# A nanobody against a helical surface of a recombinase

The nanobody covered a largely helical patch of its target, a recombinase, where an exposed tryptophan and other nonpolar side chains lay among charged residues and short loops. Every structure and binding effect described here was computed, not measured.

Target sequence: MKGRNPTAEQKRFWDMLASNIGCVASRMDGFFDSQCSIHHIDGRTKPDAHWLVLPLSAGNHQDGTGAPGRIAVHPWKARFEARYGRQRDLLVWCIEQLQAQGFEVPDGALRAAGMLEHA

Starting nanobody: QVQLVESGGGMVQPGGSLRLSCAASGFTHDGISDSWVRRAPGKGPEWVSSIFIGGGNKLYADSVKGRFTISRDNAKNTLYLQMNSLKPEDTALYYCAKDYRDGGLYKIDWGQGTQVTVSS

Predicted structure:
């Protein structure tokens, strides 16, 4: 499967998310889980694909890969969104938390999330 | 455009409780989340709590977890913050915020704030 390579700026944004937010779904379930990977909300091929991401634990990312009872976005997108809300809304919250902690979120992430007027 | 009016602030002794309300009026938009944010005197804004419109999940800052409860009455379009075991460091102007999309564009509206003062 071919997609665009992420830029260094996009990789830094991913590291910000993973290190400072951790799994956003776990937070909503009442747990902090720093062992997370980057999930692409709309796949990897569109121009903004590497900005439209969420930090998710294994169990919330891929079914069968983590703690029992976790709802994974793959393949259970509808169940995931029913439990945690729309994925782009979760991304907005993640960005706001990074900004509140004093991190400089790249303009590309703000534009992709529709938040450019607040950057 | 949404108009937000906070109420329920006041003076309370340490250990006391207050319940803040934020009544929203105007057109309903594609909602993302509702939040409480506070500003202590001479300090920048501090996020306190959020509730997501989809799914209703709640999130809290570590400093208030276990003491504060966010809730929302969708029928009344009103956001609440129940604050228990209040401490002097909770003294601040408390704002509600509503995150939403209008025509696909992210927007945030703020209330004017309600003062909470915790002192003996």

Residues are numbered sequentially along each chain, not by an antibody convention. In the starting model, all three CDR loops reached the target, as did framework residue W47. Each candidate was made from the running best and compared with it, beginning with the starting nanobody.

## Around target M28, R86 and D89

L59A made predicted binding much weaker. In CDR2, the leucine had rested against target R27, M28 and W93, and with alanine the nanobody could no longer be placed reliably. A methyl group was probably too short to cover that largely nonpolar surface.

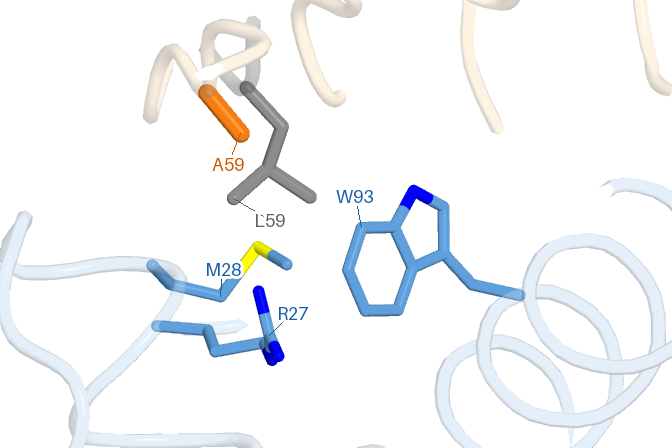
L59A beside target R27, M28 and W93, with the old side chain gray, the new one orange and target residues blue. Throughout, dashed lines are the polar contacts of just the one model drawn; the text counts only contacts that most of the models share.

With R101D, in CDR3, predicted binding was far weaker. The arginine had formed a salt bridge with target D89, despite lying near the positive charge of target R86. The mutant gave no dependable model, leaving two plausible causes: loss of the bridge, or repulsion between the new carboxylate and D89.

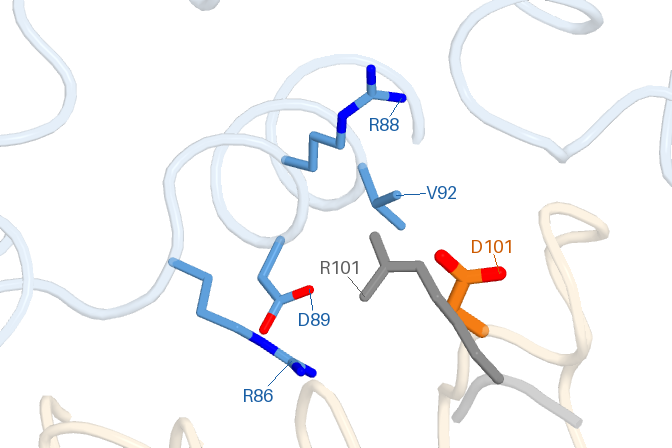
R101D laid onto the earlier design's pose, with target R86, R88, D89 and V92.

N57W weakened predicted binding sharply. This CDR2 asparagine had lain against target M28 while hydrogen bonding to the backbone of target R83. The tryptophan candidate's placement was uncertain, but a bulky indole seemed unlikely to fit the same space and keep that bond.

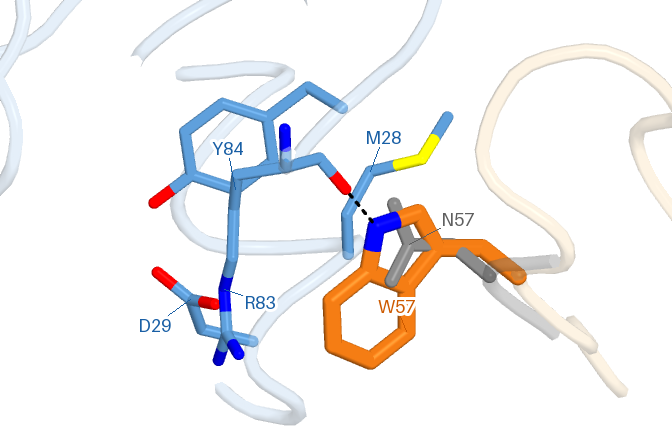
N57W with target M28, D29, R83 and Y84.

Predicted binding was also much weaker for N57L, again without a trustworthy pose. Leucine is close to asparagine in size and could in principle suit target M28, but its side chain cannot donate a hydrogen bond to target R83. Taken with the tryptophan result, this suggested that the position needed a compact polar group.

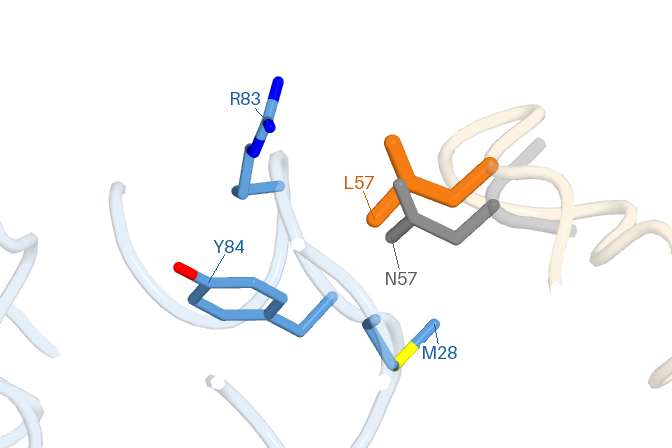
N57L with target M28, R83 and Y84.

The CDR1 mutation I32N gave far weaker predicted binding. Isoleucine had leaned on target D89, and the asparagine candidate had no well-defined position on the target. Although a polar partner might seem natural for an aspartate, the shape and nonpolar bulk of isoleucine apparently mattered more.

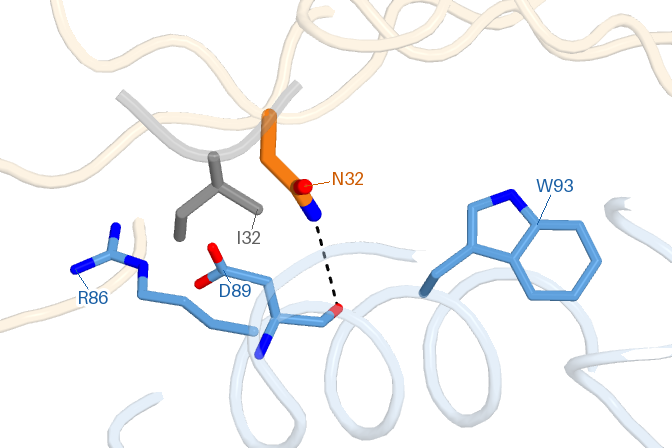
I32N near target R86, D89 and W93.

L59E left predicted binding much weaker. Where leucine had covered target R27, M28 and W93, glutamate yielded no reliable arrangement. Any attraction to R27 was presumably outweighed by the cost of removing water from a carboxylate beside methionine and tryptophan.

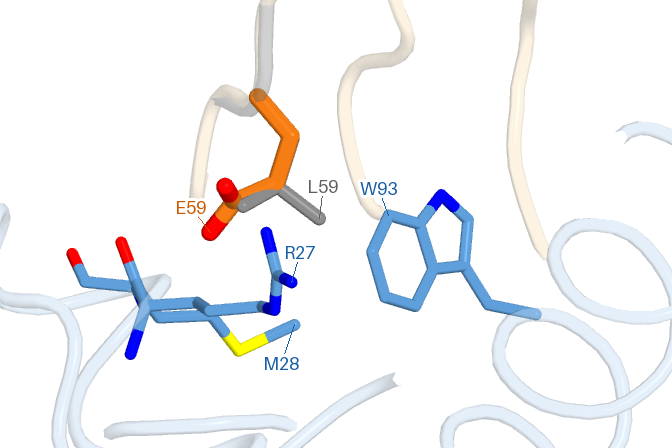
L59E superimposed on the earlier design's pose, with target R27, M28 and W93.

For D30K, the prediction was much weaker binding. The CDR1 aspartate had made a salt bridge with target R86, so lysine would have turned an attraction into a repulsion. That remained an inference, because the mutant complex was too uncertain to interpret.

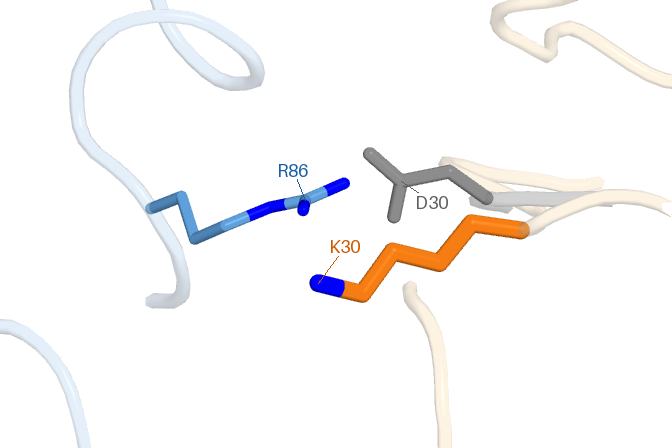
D30K laid onto the earlier design's pose, beside target R86.

I32K greatly weakened predicted binding. Lysine might have paired with target D89, which the isoleucine had touched, yet no credible pose emerged. Both a neutral polar residue and a positive one had now fared poorly here, pointing to a preference for a nonpolar side chain. The starting nanobody remained the running best.

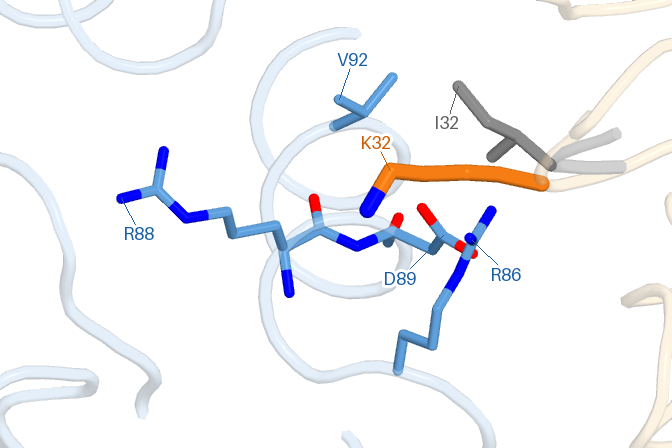
I32K superimposed on the earlier design's pose, with target R86, R88, D89 and V92.

## Along the helix bearing target W93 and E96

I108R made predicted binding stronger. The CDR3 isoleucine had only grazed target E96, whereas arginine formed a salt bridge with it. The longer, positive side chain appeared to add a useful interaction while giving up little packing. This candidate became the running best.

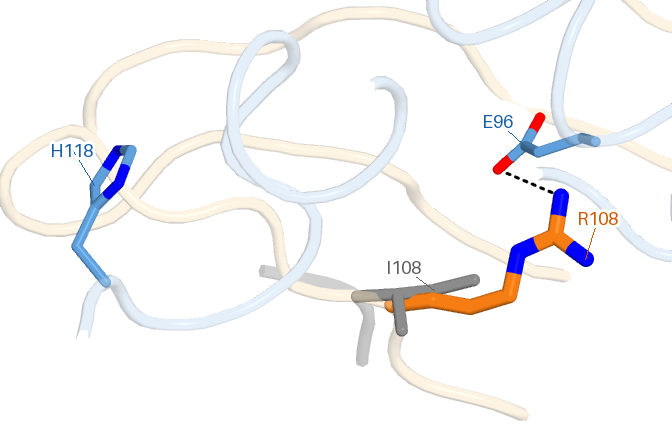
I108R with target E96 and H118.

With Y106L, predicted binding was weaker. Leucine kept this CDR3 position's contacts with target V92 and M115, along with its main-chain hydrogen bond to the backbone of target G114. It lost the tyrosine's packing and hydrogen bond with target E96, suggesting that the ring and hydroxyl offered something beyond nonpolar bulk.

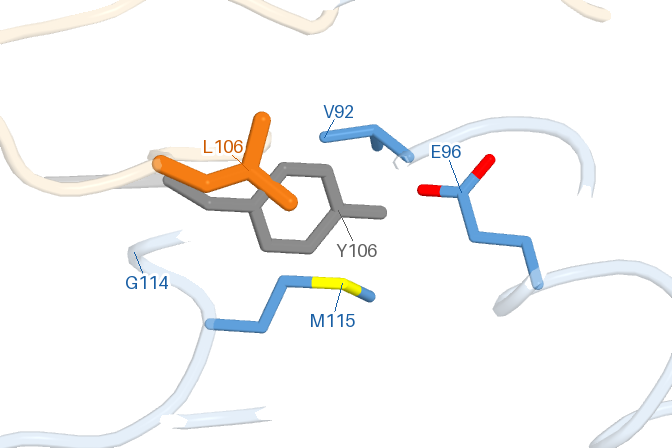
Y106L among target V92, E96, G114 and M115.

S50M, in CDR2, produced much weaker predicted binding. Serine had just brushed target W93, and methionine pressed against it. However, binder W47 lost its contacts with target W93 and Q97, and binder F52 came away from target D89. A new hydrogen bond from binder R101 to the backbone of target A113 evidently did not compensate for what looked like crowding.

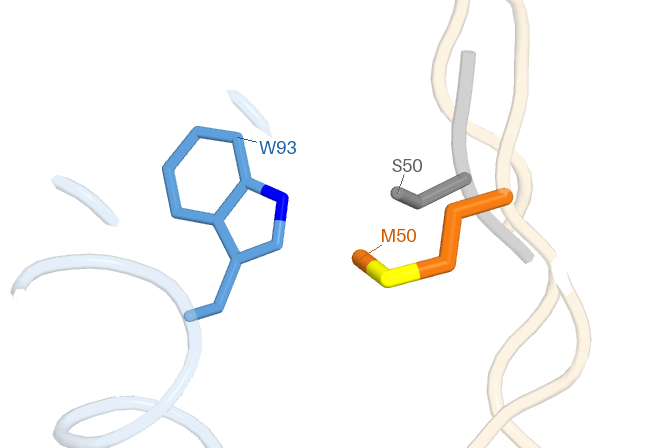
S50M beside target W93.

Predicted binding was far weaker with S50H as well. Histidine also made fuller contact with target W93, while binder W47, F52 and L59 lost their packing against target W93, D89 and R27, respectively. Two chemically different side chains had caused similar disruption, so size was the likely problem. Serine stayed.

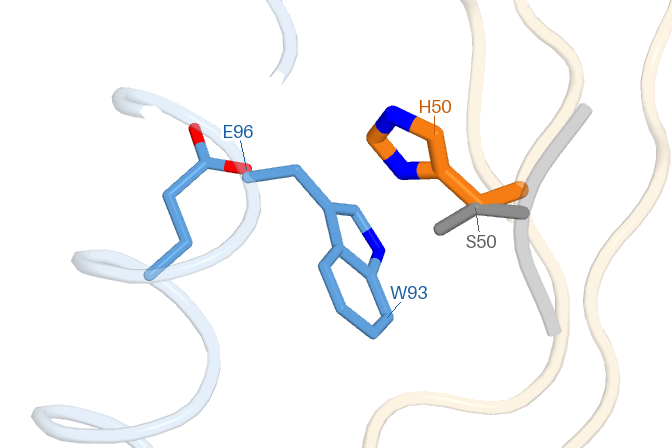
S50H with target W93 and E96.

R101Y left predicted binding about the same, and the mutation was not carried forward. Tyrosine gave up the salt bridge to target D89 and a hydrogen bond to the backbone of target R88, making only glancing contacts. It also removed a positive charge from beside target R86, which may have balanced those losses. Since the bridge was dispensable here, the earlier R101D result more likely reflected the added acid or its short side chain.

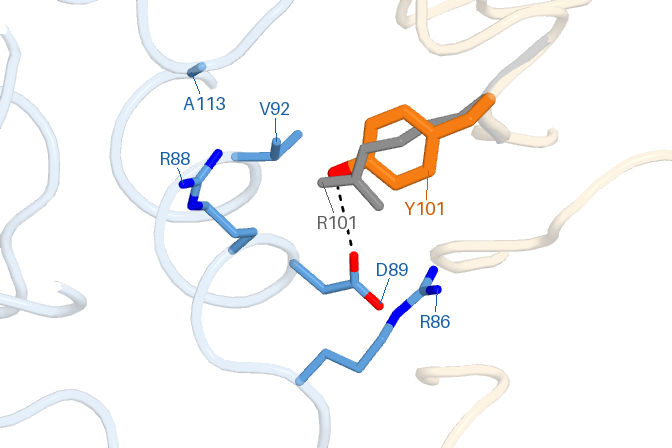
R101Y among target R86, R88, D89, V92 and A113.

## The CDR2 rim and the CDR3 contacts

G55T strengthened predicted binding and joined I108R in the running best. Glycine had skimmed target A82 and R83, and threonine extended this light contact along target E81 to G85. Elsewhere, binder S50 gained a hydrogen bond to target W93. Threonine may have adjusted how CDR2 sat, although its own faint contacts did not clearly explain the gain.

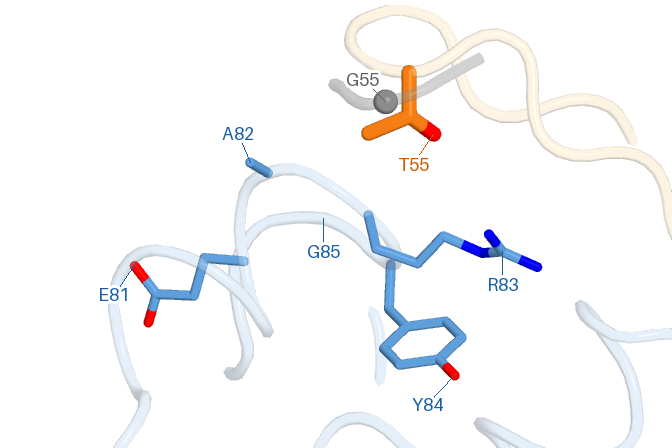
G55T beside target E81, A82, R83, Y84 and G85.

The charge reversal D99R gave stronger predicted binding and was also kept. The CDR3 aspartate had made marginal contact with target E96, another acid, whereas arginine lay against target V92 and E96 and formed a salt bridge with the latter. Its neighbours rearranged too. Binder L105 met target G114, and binder R101 lost its bridge to target D89. Binder Y106 exchanged its hydrogen bond to target E96 and its contact with target M115 for packing and a hydrogen bond at D89. Charge complementarity was the simplest explanation, though the wider shift may have contributed.

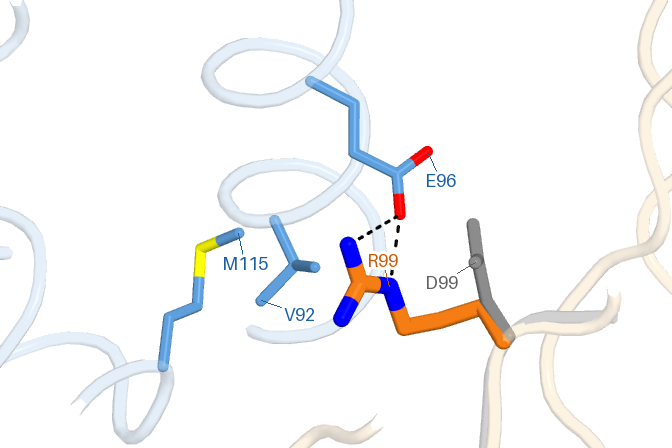
D99R with target V92, E96 and M115.

## The nonpolar centre and its borders

F52R made predicted binding far weaker. The CDR2 phenylalanine had spanned target M28, D89, L90 and W93. Arginine kept M28 and hydrogen bonded to the D89 backbone, but no longer covered L90 or W93. Binder S50 and N57 also lost their hydrogen bonds to target W93 and R83, respectively. New contacts from binder N57 to the target M28 backbone, and from binder R101 to target R86 and D89, apparently could not replace an aromatic ring on this nonpolar patch.

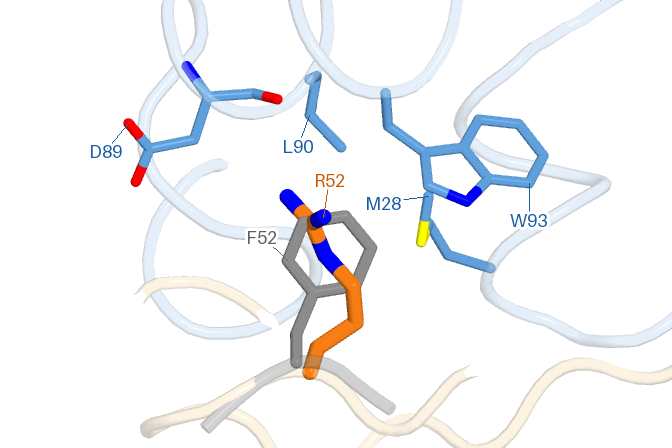
F52R against target M28, D89, L90 and W93.

Much weaker predicted binding followed L59Y. Tyrosine still touched target R27, M28 and W93, and binder R101 regained its bridge to target D89, but binder N57 lost contact with target M28. These modest changes did not fully account for so large a drop. With alanine and glutamate also disfavored, the site seemed to select for leucine's size and shape as well as its hydrophobicity.

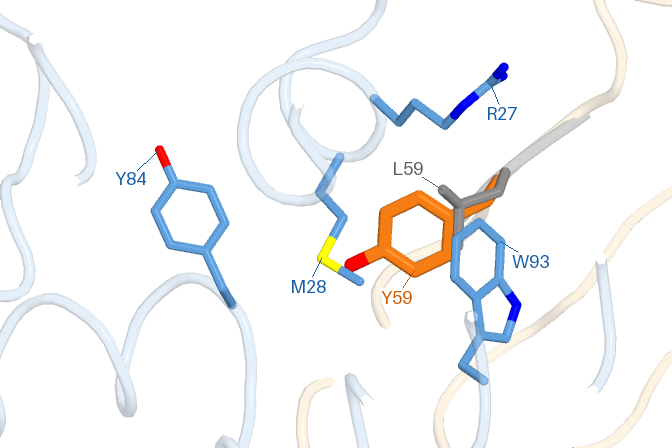
L59Y with target R27, M28, Y84 and W93.

The R99Y candidate was predicted to bind much more weakly. Tyrosine remained against target E96 but lost the salt bridge and the contact with target V92. At target D89, binder F52 lost its packing while binder R101 recovered its bridge. As arginine had outperformed both aspartate and tyrosine, reach combined with positive charge probably mattered more than bulk.

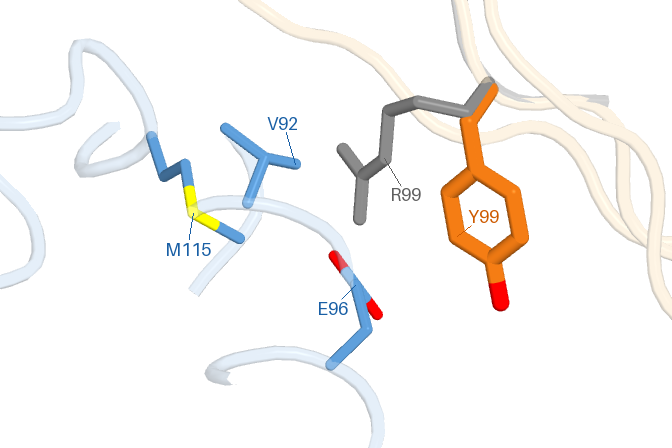
R99Y with target V92, E96 and M115.

T55D weakened predicted binding by a wide margin. Aspartate stayed in light contact with target R83, Y84 and G85 but no longer reached target E81 or A82, and binder F52 again slipped off target D89. A carboxylate may have been unwelcome near E81 and the backbone carbonyls at the helix end, though such sparse contacts left the cause uncertain.

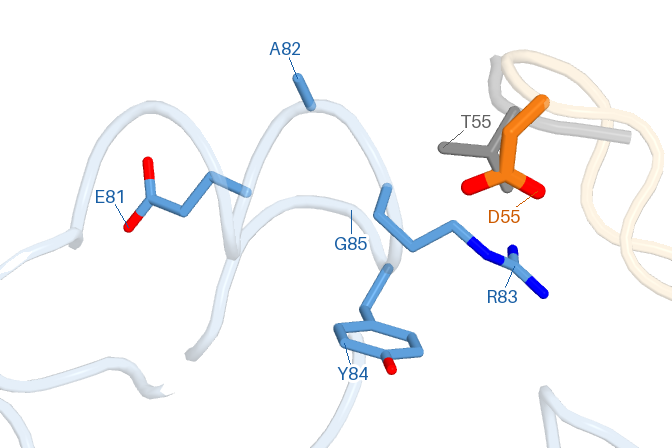
T55D beside target E81, A82, R83, Y84 and G85.

## The interface as a whole

The best design overall was G55T+D99R+I108R, with far stronger predicted binding than the starting nanobody and a confidently modelled interface.

Final nanobody: QVQLVESGGGMVQPGGSLRLSCAASGFTHDGISDSWVRRAPGKGPEWVSSIFIGTGNKLYADSVKGRFTISRDNAKNTLYLQMNSLKPEDTALYYCAKRYRDGGLYKRDWGQGTQVTVSS

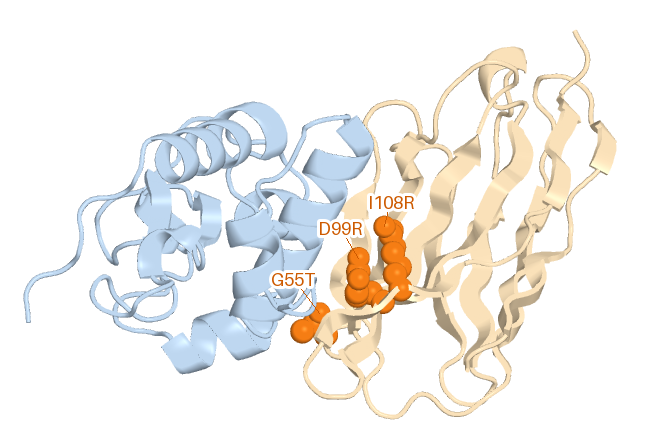
The final complex, with the target pale blue, the binder pale orange and the side chains that differ from the start as orange spheres.

The predictions favored a closely fitted nonpolar centre over target M28, L90 and W93, supplied by the binder's aromatic F52 and aliphatic L59, with framework W47 alongside. Around it, they favored a small serine at binder position 50, a compact hydrogen-bonding asparagine at 57, a nonpolar isoleucine at 32 and a neutral threonine at 55. Aspartate was preferred to lysine at 30, although its starting salt bridge to target R86 was not among the final contacts.

On the CDR3 side, the predictions favored arginines at 99 and 108 to pair with target E96, and a tyrosine at 106 that could both pack and hydrogen bond. Binder position 101 accepted arginine or tyrosine when tested. The changes to avoid, by the same predictions, were acids at binder positions 55, 59 and 101, polar or charged replacements at 32 and 52, extra bulk at 50, nonpolar replacements at 57, and shrinking or enlarging the leucine at 59.